The starting design is a nanobody set against mammalian AFG2 interacting ribosome maturation factor.

Target sequence: RRRLRWPGTRLLRGRVRKPFPRWEIRTLSPRAPLEVRQGRAPVGRDGQTASPAKEALRQCFPVVEEQQGLWQSTLRDCQPLLASLGNLAEQLQAAQSLRFEDVPALRAFPDLKERLRRKQLAAGDTVLDKLGERLAALLKVRDTVSSHVERVLQIYEQHADTISIDAVLQASAVSPSVADMLEWLQDIERHYRNSYLKRKYLLSSIQWEDLVNIQALPKAWDQISEEEHQDLVQNVLLNVSFFLEE

Starting nanobody: QVQLQESGGGLVQAGESLRLSCAASGGISSIKVMGWFRQAPGKEREFVASILWSNGASYAMDFVKGRFTISRDNSKNTLYLQMNSLKPEDTAVYYCAAGEKILGARRESGYDYWGQGTQVTVSS

The two are predicted to dock like this:
């Protein structure tokens, strides 16, 4: 009855990213201009004091676009694996209901029920290993995005004494402000962090003793996607596309 | 190989409306963004509007905002540009474009596939 341990259990102990620096960025809806007293950034020498932060942003968003593609393809790869687990759980449940002693042909094979069960569980463990690999790929996306977002914030913080609040809040007809883009990167990082955590916990709940839970996995997995803002990253990428042409 | 075919261009009077269509075919599963560009005689091709193929989120340049509406129908793999309140300065060849990346959607270089163009002429 004991199976290979679910590989994703070790990921529950994975490193949590450090919080952002203590300077405040208020969350705004995408495309809304930042309105408010942003605290006391010193006035810089000239308008070029925001250029290092803009260049860091220019380098970060292409990474976000690449990682979003990997994220989506990895999620698609999970669906047939979850369906396979659900089918195996259904087969195991049906086999538990069979009374082999009542079937004459099966009396000649007294260990067949246990051999069938062992074969089914071995197939399930293979699917679980593949799901573990997909979960590790999701973790890599989350960590890559968090690392690049952290780097952008560090560069902004390093130049905070020379950046005027007006330069940070400045938007044009064709590009968002630096403050808008920093806020959107934080929203994207939070999105991947929360989505990964929910999926990790769902997969960590898999136990072969609870076949009903396994059969419910595909629906629960899809519900995570339905409850999150799947469009967030794509919408931000469209909004910033004009910034990166320069 | 993705192929794009524009239709719906023609001659109209100022103040009238026109709807352009762009049918996409081929390996369209890789497309993330579609857009419209236009090229007036003697001018460089300029961006008009773009739309995310998956969810319909869109952006249009200010010179057409309020007058032009970009939309799409994923079941027919067709992109649209509804052009209202047309002006003589809207006279151009209009091009449909499709891209596999979202970043760079304002620029010609951000798009991987192009149609042949359809002429729109607005007379005063």
């Amino acid at each position: 009855r004991r199976r290979l341990r679910w590989p994703g259990t070790r990921l529950l102990r994975g490193r949590v990213r450090k919080p952002f620096p203590r300077w405040e960025i208020r969350t705004l809806s995408p495309r809304a201009p930042l309105e408010v007293r942003q605290g006391r950034a010193p006035v810089g020498r000239d308008g070029q004091t925001a250029s290092p932060a803009k260049e860091a942003l220019r380098q970060c968003f292409p990474v976000v676009e690449e990682q979003q593609g990997l994220w989506q393809s990895t999620l698609r790869d999970c669906q047939p694996l979850l369906a396979s687990l659900g089918n195996l759980a259904e087969q195991l449940q049906a086999a538990q209901s069979l009374r082999f002693e009542d079937v004459p042909a099966l009396r000649a094979f007294p260990d067949l029920k246990e051999r069938l069960r062992r074969k089914q569980l071995a197939a399930g463990d293979t699917v679980l290993d593949k799901l573990g690999e997909r979960l590790a790929a999701l973790l890599k996306v989350r960590d890559t995005v968090s690392s690049h977002v952290e780097r952008v914030l560090q560069i902004y913080e390093q130049h905070a004494d020379t950046i005027s609040i007006d330069a940070v809040l400045q938007a044009s007809a064709v590009s968002p402000s630096v403050a808008d883009m920093l806020e959107w990167l934080q929203d994207i990082e939070r999105h991947y962090r929360n989505s990964y955590l929910k999926r990790k916990y769902l997969l960590s709940s898999i136990q072969w003793e609870d076949l009903v839970n396994i059969q419910a996995l595909p629906k629960a997995w899809d519900q995570i996607s339905e409850e999150e803002h799947q469009d967030l990253v794509q919408n931000v990428l469209l909004n910033v596309s004009f910034f990166l042409e320069e | 190989q993705v192929q794009l075919q524009e239709s719906g261009g023609g001659l109209v009077q100022a103040g009238e409306s026109l709807r352009l269509s762009c049918a996409a075919s081929g390996g369209i599963s890789s497309i993330k963004v579609m857009g419209w560009f236009r090229q007036a005689p003697g001018k460089e091709r300029e961006f008009v509007a773009s739309i995310l193929w998956s969810n319909g989120a869109s952006y249009a340049m200010d010179f057409v905002k309020g007058r032009f509406t970009i939309s799409r129908d994923n079941s027919k793999n067709t992109l649209y540009l509804q052009m209202n309140s047309l002006k003589p300065e809207d006279t151009a060849v209009y091009y449909c474009a499709a891209g596999e990346k979202i970043l760079g959607a304002r620029r010609e270089s951000g798009y991987d596939y192009w149609g042949q163009g359809t002429q729109v002429t607005v007379s005063s």

Residues are numbered sequentially along each chain, with no antibody scheme. All structures and binding changes here are computed predictions, not experimental observations.

The nanobody sits mainly on the target's helical stretch from D231 to E245. From CDR2, L52 rests against the target's Q234 and L238, while S54 and N55 hydrogen-bond to Q234 and N235. From CDR3, I102 and L103 meet hydrophobic side chains there and anchor their backbones to E65 on another target helix. The nanobody's F47, Y59 and R106 gather around the target's F242.

This design is our first lead, and replacements carry forward only when they produce a new one.

What happens with L to P at position 52, Y to F at position 59 and I to L at position 102? L52 contacts the target's Q234 and L238, Y59 meets F242 and hydrogen-bonds to A173's backbone, and I102 touches Q234, L237 and L238.

Result: The predicted effect is strongly negative, with no reliable placement on the target. Proline may distort CDR2, but the replacements cannot be judged separately.

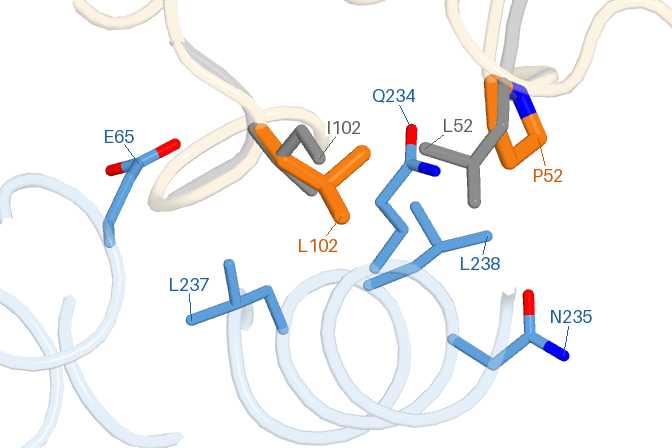
I to L at position 102 and L to P at position 52, overlaid on the earlier pose near target Q234, L237 and L238, with old side chains gray, new ones orange and target residues blue. Throughout, dashed lines are the polar contacts of just the one model drawn; some don't hold up in repeat predictions, and the text doesn't count them.

How about S to K at position 50, N to Y at position 55 and A to G at position 105? S50 grazes the target's L238, N55 touches D231 and hydrogen-bonds to N235, and A105 brushes L238 and S241.

Result: This design is expected to be a much weaker binder, and its position is uncertain. Crowding in CDR2 or a lost hydrogen bond could contribute.

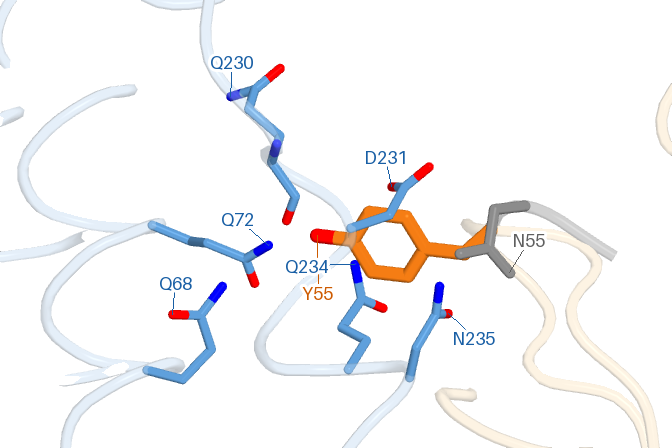
N to Y at position 55, overlaid on the earlier pose near target D231, Q234 and N235.

What does S to M at position 58 do? This CDR2 serine lightly touches the target's L238.

Result: The predicted effect is negative. Methionine makes the same faint contact, while the nanobody's F47 loses the target's F242. The longer side chain may disturb the fit without adding useful packing.

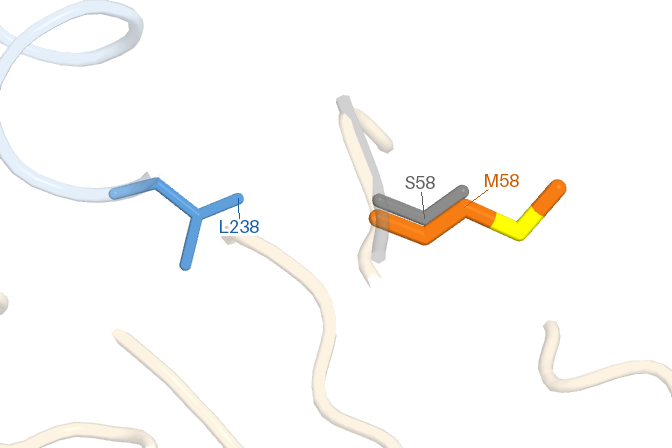
S to M at position 58, beside target L238.

What about L to I at position 103? The leucine nestles among the target's F61, P62, E65, L237 and L244.

Result: A far weaker binder is expected, and no dependable pose emerges. Isoleucine is just as large but branches closer to the backbone, so this site probably selects for shape as well as hydrophobicity.

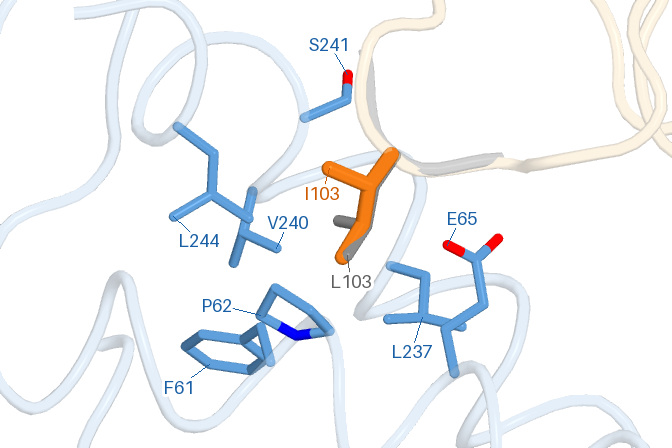
L to I at position 103, overlaid on the earlier pose among target F61, P62, L237 and L244.

How does G to Y at position 104 fare? This CDR3 glycine just brushes the target's S241.

Result: The predicted effect is strongly negative, although tyrosine reaches the target's L244. The loop may need glycine's small size or its freedom to bend.

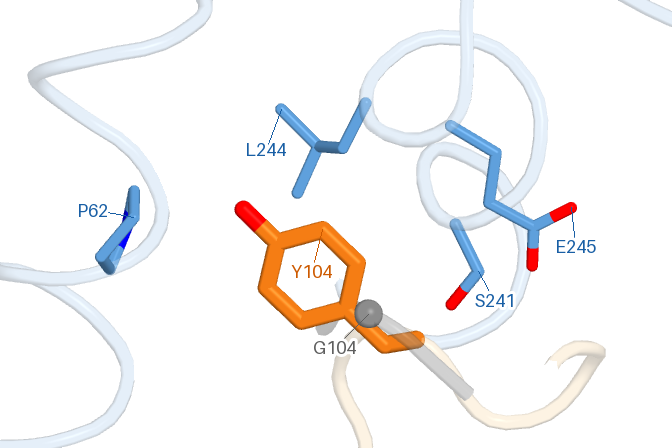
G to Y at position 104, near target S241 and L244.

What follows from I to F at position 102, G to A at position 104 and A to L at position 105? I102 lies against the target's Q234, L237 and L238, G104 skims S241, and A105 skims L238 and S241.

Result: Expect a much weaker binder, with no trustworthy pose. Each replacement adds bulk, and together they may overfill the space against the helix.

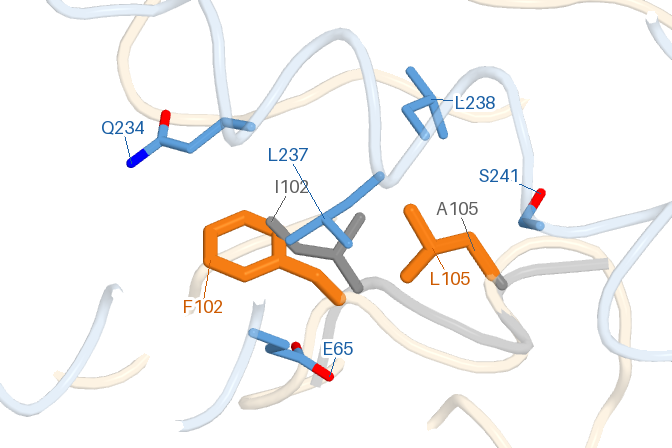
I to F at position 102 and A to L at position 105, near target L237, L238 and S241.

What does Y to N at position 59 bring? The tyrosine leans on the target's F242 and hydrogen-bonds to A173's backbone.

Result: The predicted effect is negative. Asparagine gives up both contacts and meets L238 instead. The nanobody's R106 gains a backbone hydrogen bond to the target's E245, and R107 a salt bridge to it, but these apparently cannot offset a small polar residue on a hydrophobic patch.

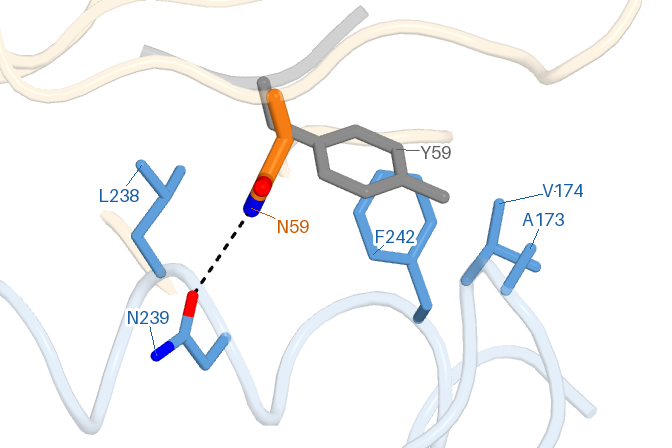
Y to N at position 59, near target A173, L238 and F242.

How about R to Q at position 107? This CDR3 arginine lies against the target's E245.

Result: Predicted binding is essentially unchanged, so the lead stays. The pose shifts, glutamine grazes the target's F242, and the nanobody's F47 loses that residue. A positive charge seems dispensable here.

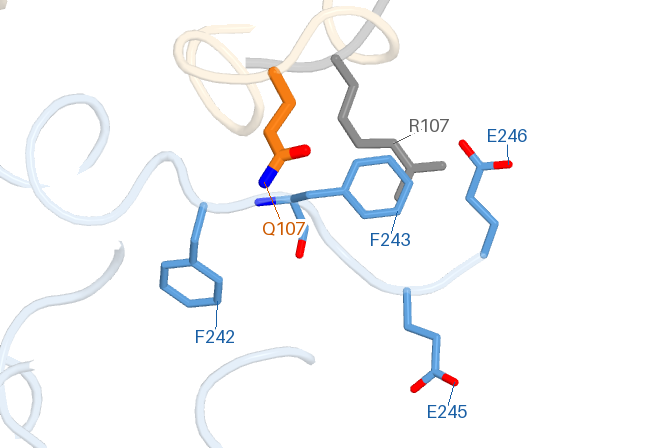
R to Q at position 107, near target F242 and E245.

What happens with N to S at position 55? The asparagine touches the target's D231 and hydrogen-bonds to N235.

Result: This design is expected to be a weaker binder. Serine keeps the D231 contact but loses the hydrogen bond, probably because it is too short.

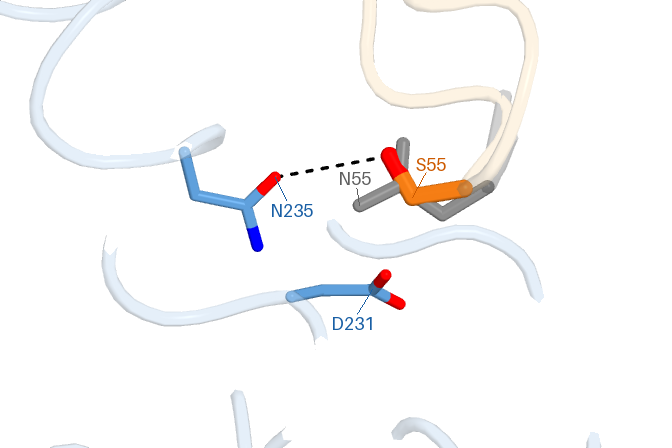
N to S at position 55, with the old binder overlaid on the new pose beside target D231 and N235.

What does R to G at position 106 do? This CDR3 arginine rests on the target's F242.

Result: The predicted effect is positive, and this design becomes the current lead. Glycine keeps only faint contact with F242, but the pose shifts and the nanobody's Y59 gains the target's L238. Removing a long, charged side chain may let the surfaces settle together.

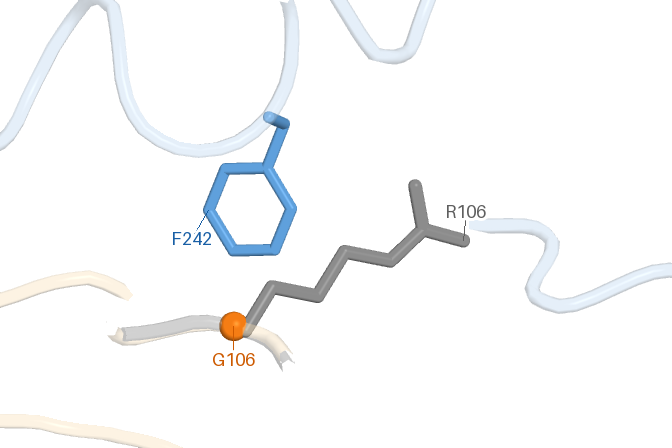
R to G at position 106, with the old binder overlaid on the new pose beside target F242.

What about L to F at position 52, I to K at position 102 and G to R at position 104? L52 and I102 share the target's Q234 and L238. I102 also meets L237, with backbone hydrogen bonds to E65 and S241, and G104 grazes S241.

Result: A much weaker binder is expected, with no convincing placement. Added bulk and charge against a hydrophobic surface are plausible causes, though no single replacement can be blamed.

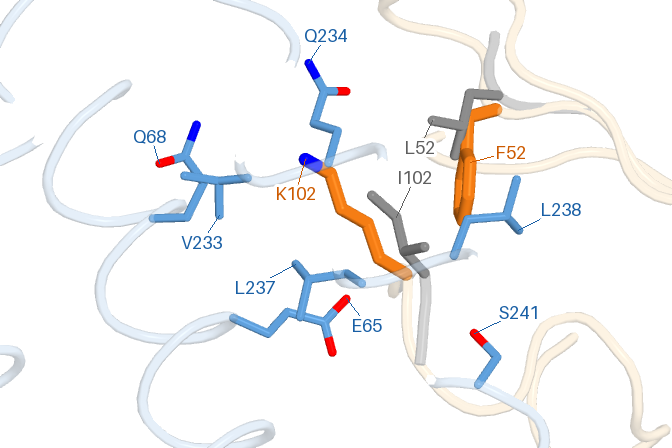
I to K at position 102 and L to F at position 52, overlaid on the earlier pose near target Q234, L237 and L238.

How does Y to I at position 59 fare? In the current lead, the tyrosine contacts the target's L28, L238 and F242.

Result: This design is expected to be a stronger binder and takes over as lead. The pose shifts, and isoleucine holds L238 and F242 while releasing L28. A compact hydrophobic side chain seems to suit this patch, consistent with asparagine's poorer showing.

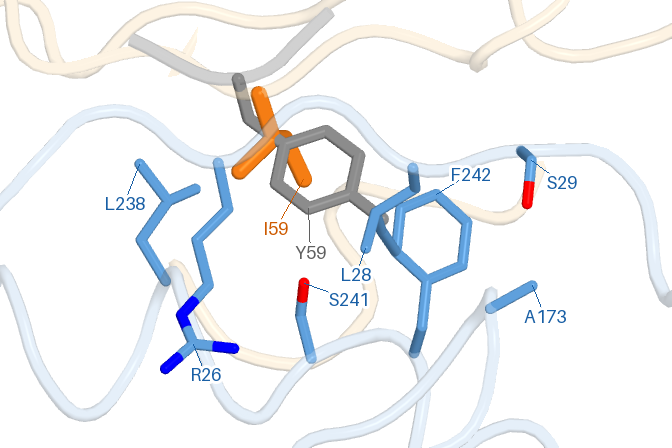
Y to I at position 59, near target L28, L238 and F242.

What follows from I to V at position 31, A to V at position 105 and G to L at position 106? I31, in CDR1, has no consistent target contact. A105 brushes the target's L238, S241 and E245, and G106 brushes S241, F242 and E245.

Result: The predicted effect is positive, and all three carry forward in a new lead. V31 stays clear of the target, V105 grazes L238 and S241, and L106 sits firmly against S241, F242 and E245. The pose shifts, and the nanobody's F47 leaves F242. Leucine may supply packing without arginine's charge, but its contribution is not isolated.

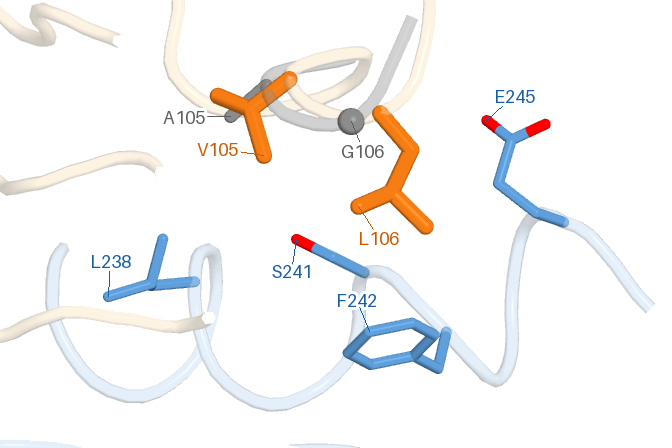
G to L at position 106 and A to V at position 105, with the old binder overlaid on the new pose near target L238, S241, F242 and E245.

What does A to E at position 57 do? This CDR2 alanine lightly touches the target's N235 and L238.

Result: The predicted effect is neutral, and the lead is unchanged. The pose shifts, but glutamate makes the same glancing contacts, suggesting a tolerant position.

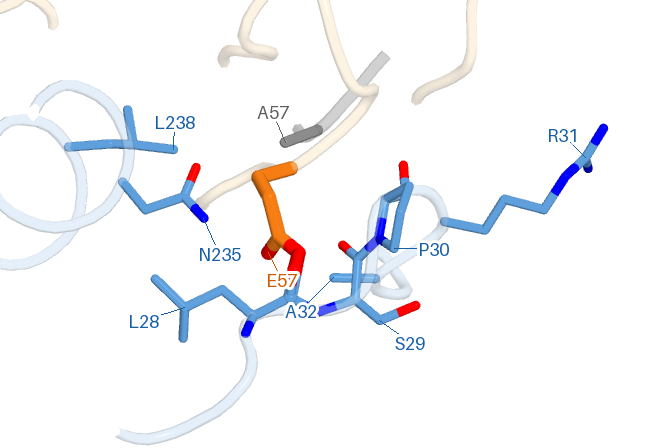
A to E at position 57, near target N235 and L238.

The best design overall carries V31, I59, V105 and L106. It has a confidently modelled interface and is expected to be a much stronger binder than the start.

Final nanobody: QVQLQESGGGLVQAGESLRLSCAASGGISSVKVMGWFRQAPGKEREFVASILWSNGASIAMDFVKGRFTISRDNSKNTLYLQMNSLKPEDTAVYYCAAGEKILGVLRESGYDYWGQGTQVTVSS

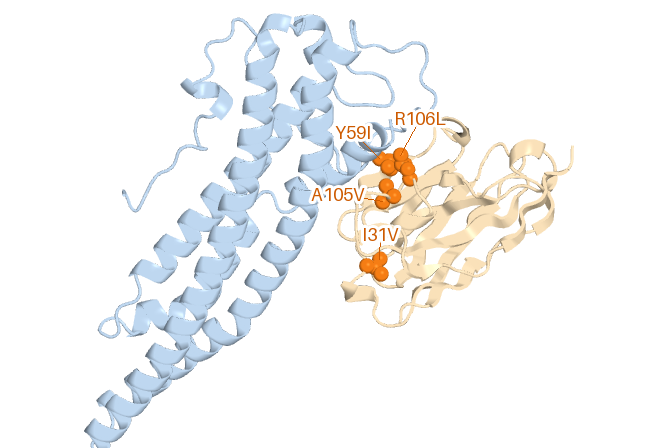
The final complex, with the target pale blue, the nanobody pale orange and side chains that differ from the start as orange spheres.

The predictions favor a binder that covers the target's L237, L238, F242 and L244 with well-fitted aliphatic side chains. In the nanobody, that means keeping L52, I102 and especially L103, with their CDR3 backbone hydrogen bonds to the target's E65, and placing isoleucine at 59. Position 106 does better without arginine, and leucine fits there alongside V31 and V105.

At the polar edge, the predictions favor asparagine at nanobody position 55, which finally hydrogen-bonds to the target's D231 and N235, with S54 holding Q234. R107 ends in a salt bridge with the target's E245, though glutamine was tolerated earlier. They disfavor isoleucine at 103, bulk in place of G104, methionine at 58, a shorter side chain at 55 and a small polar one at 59.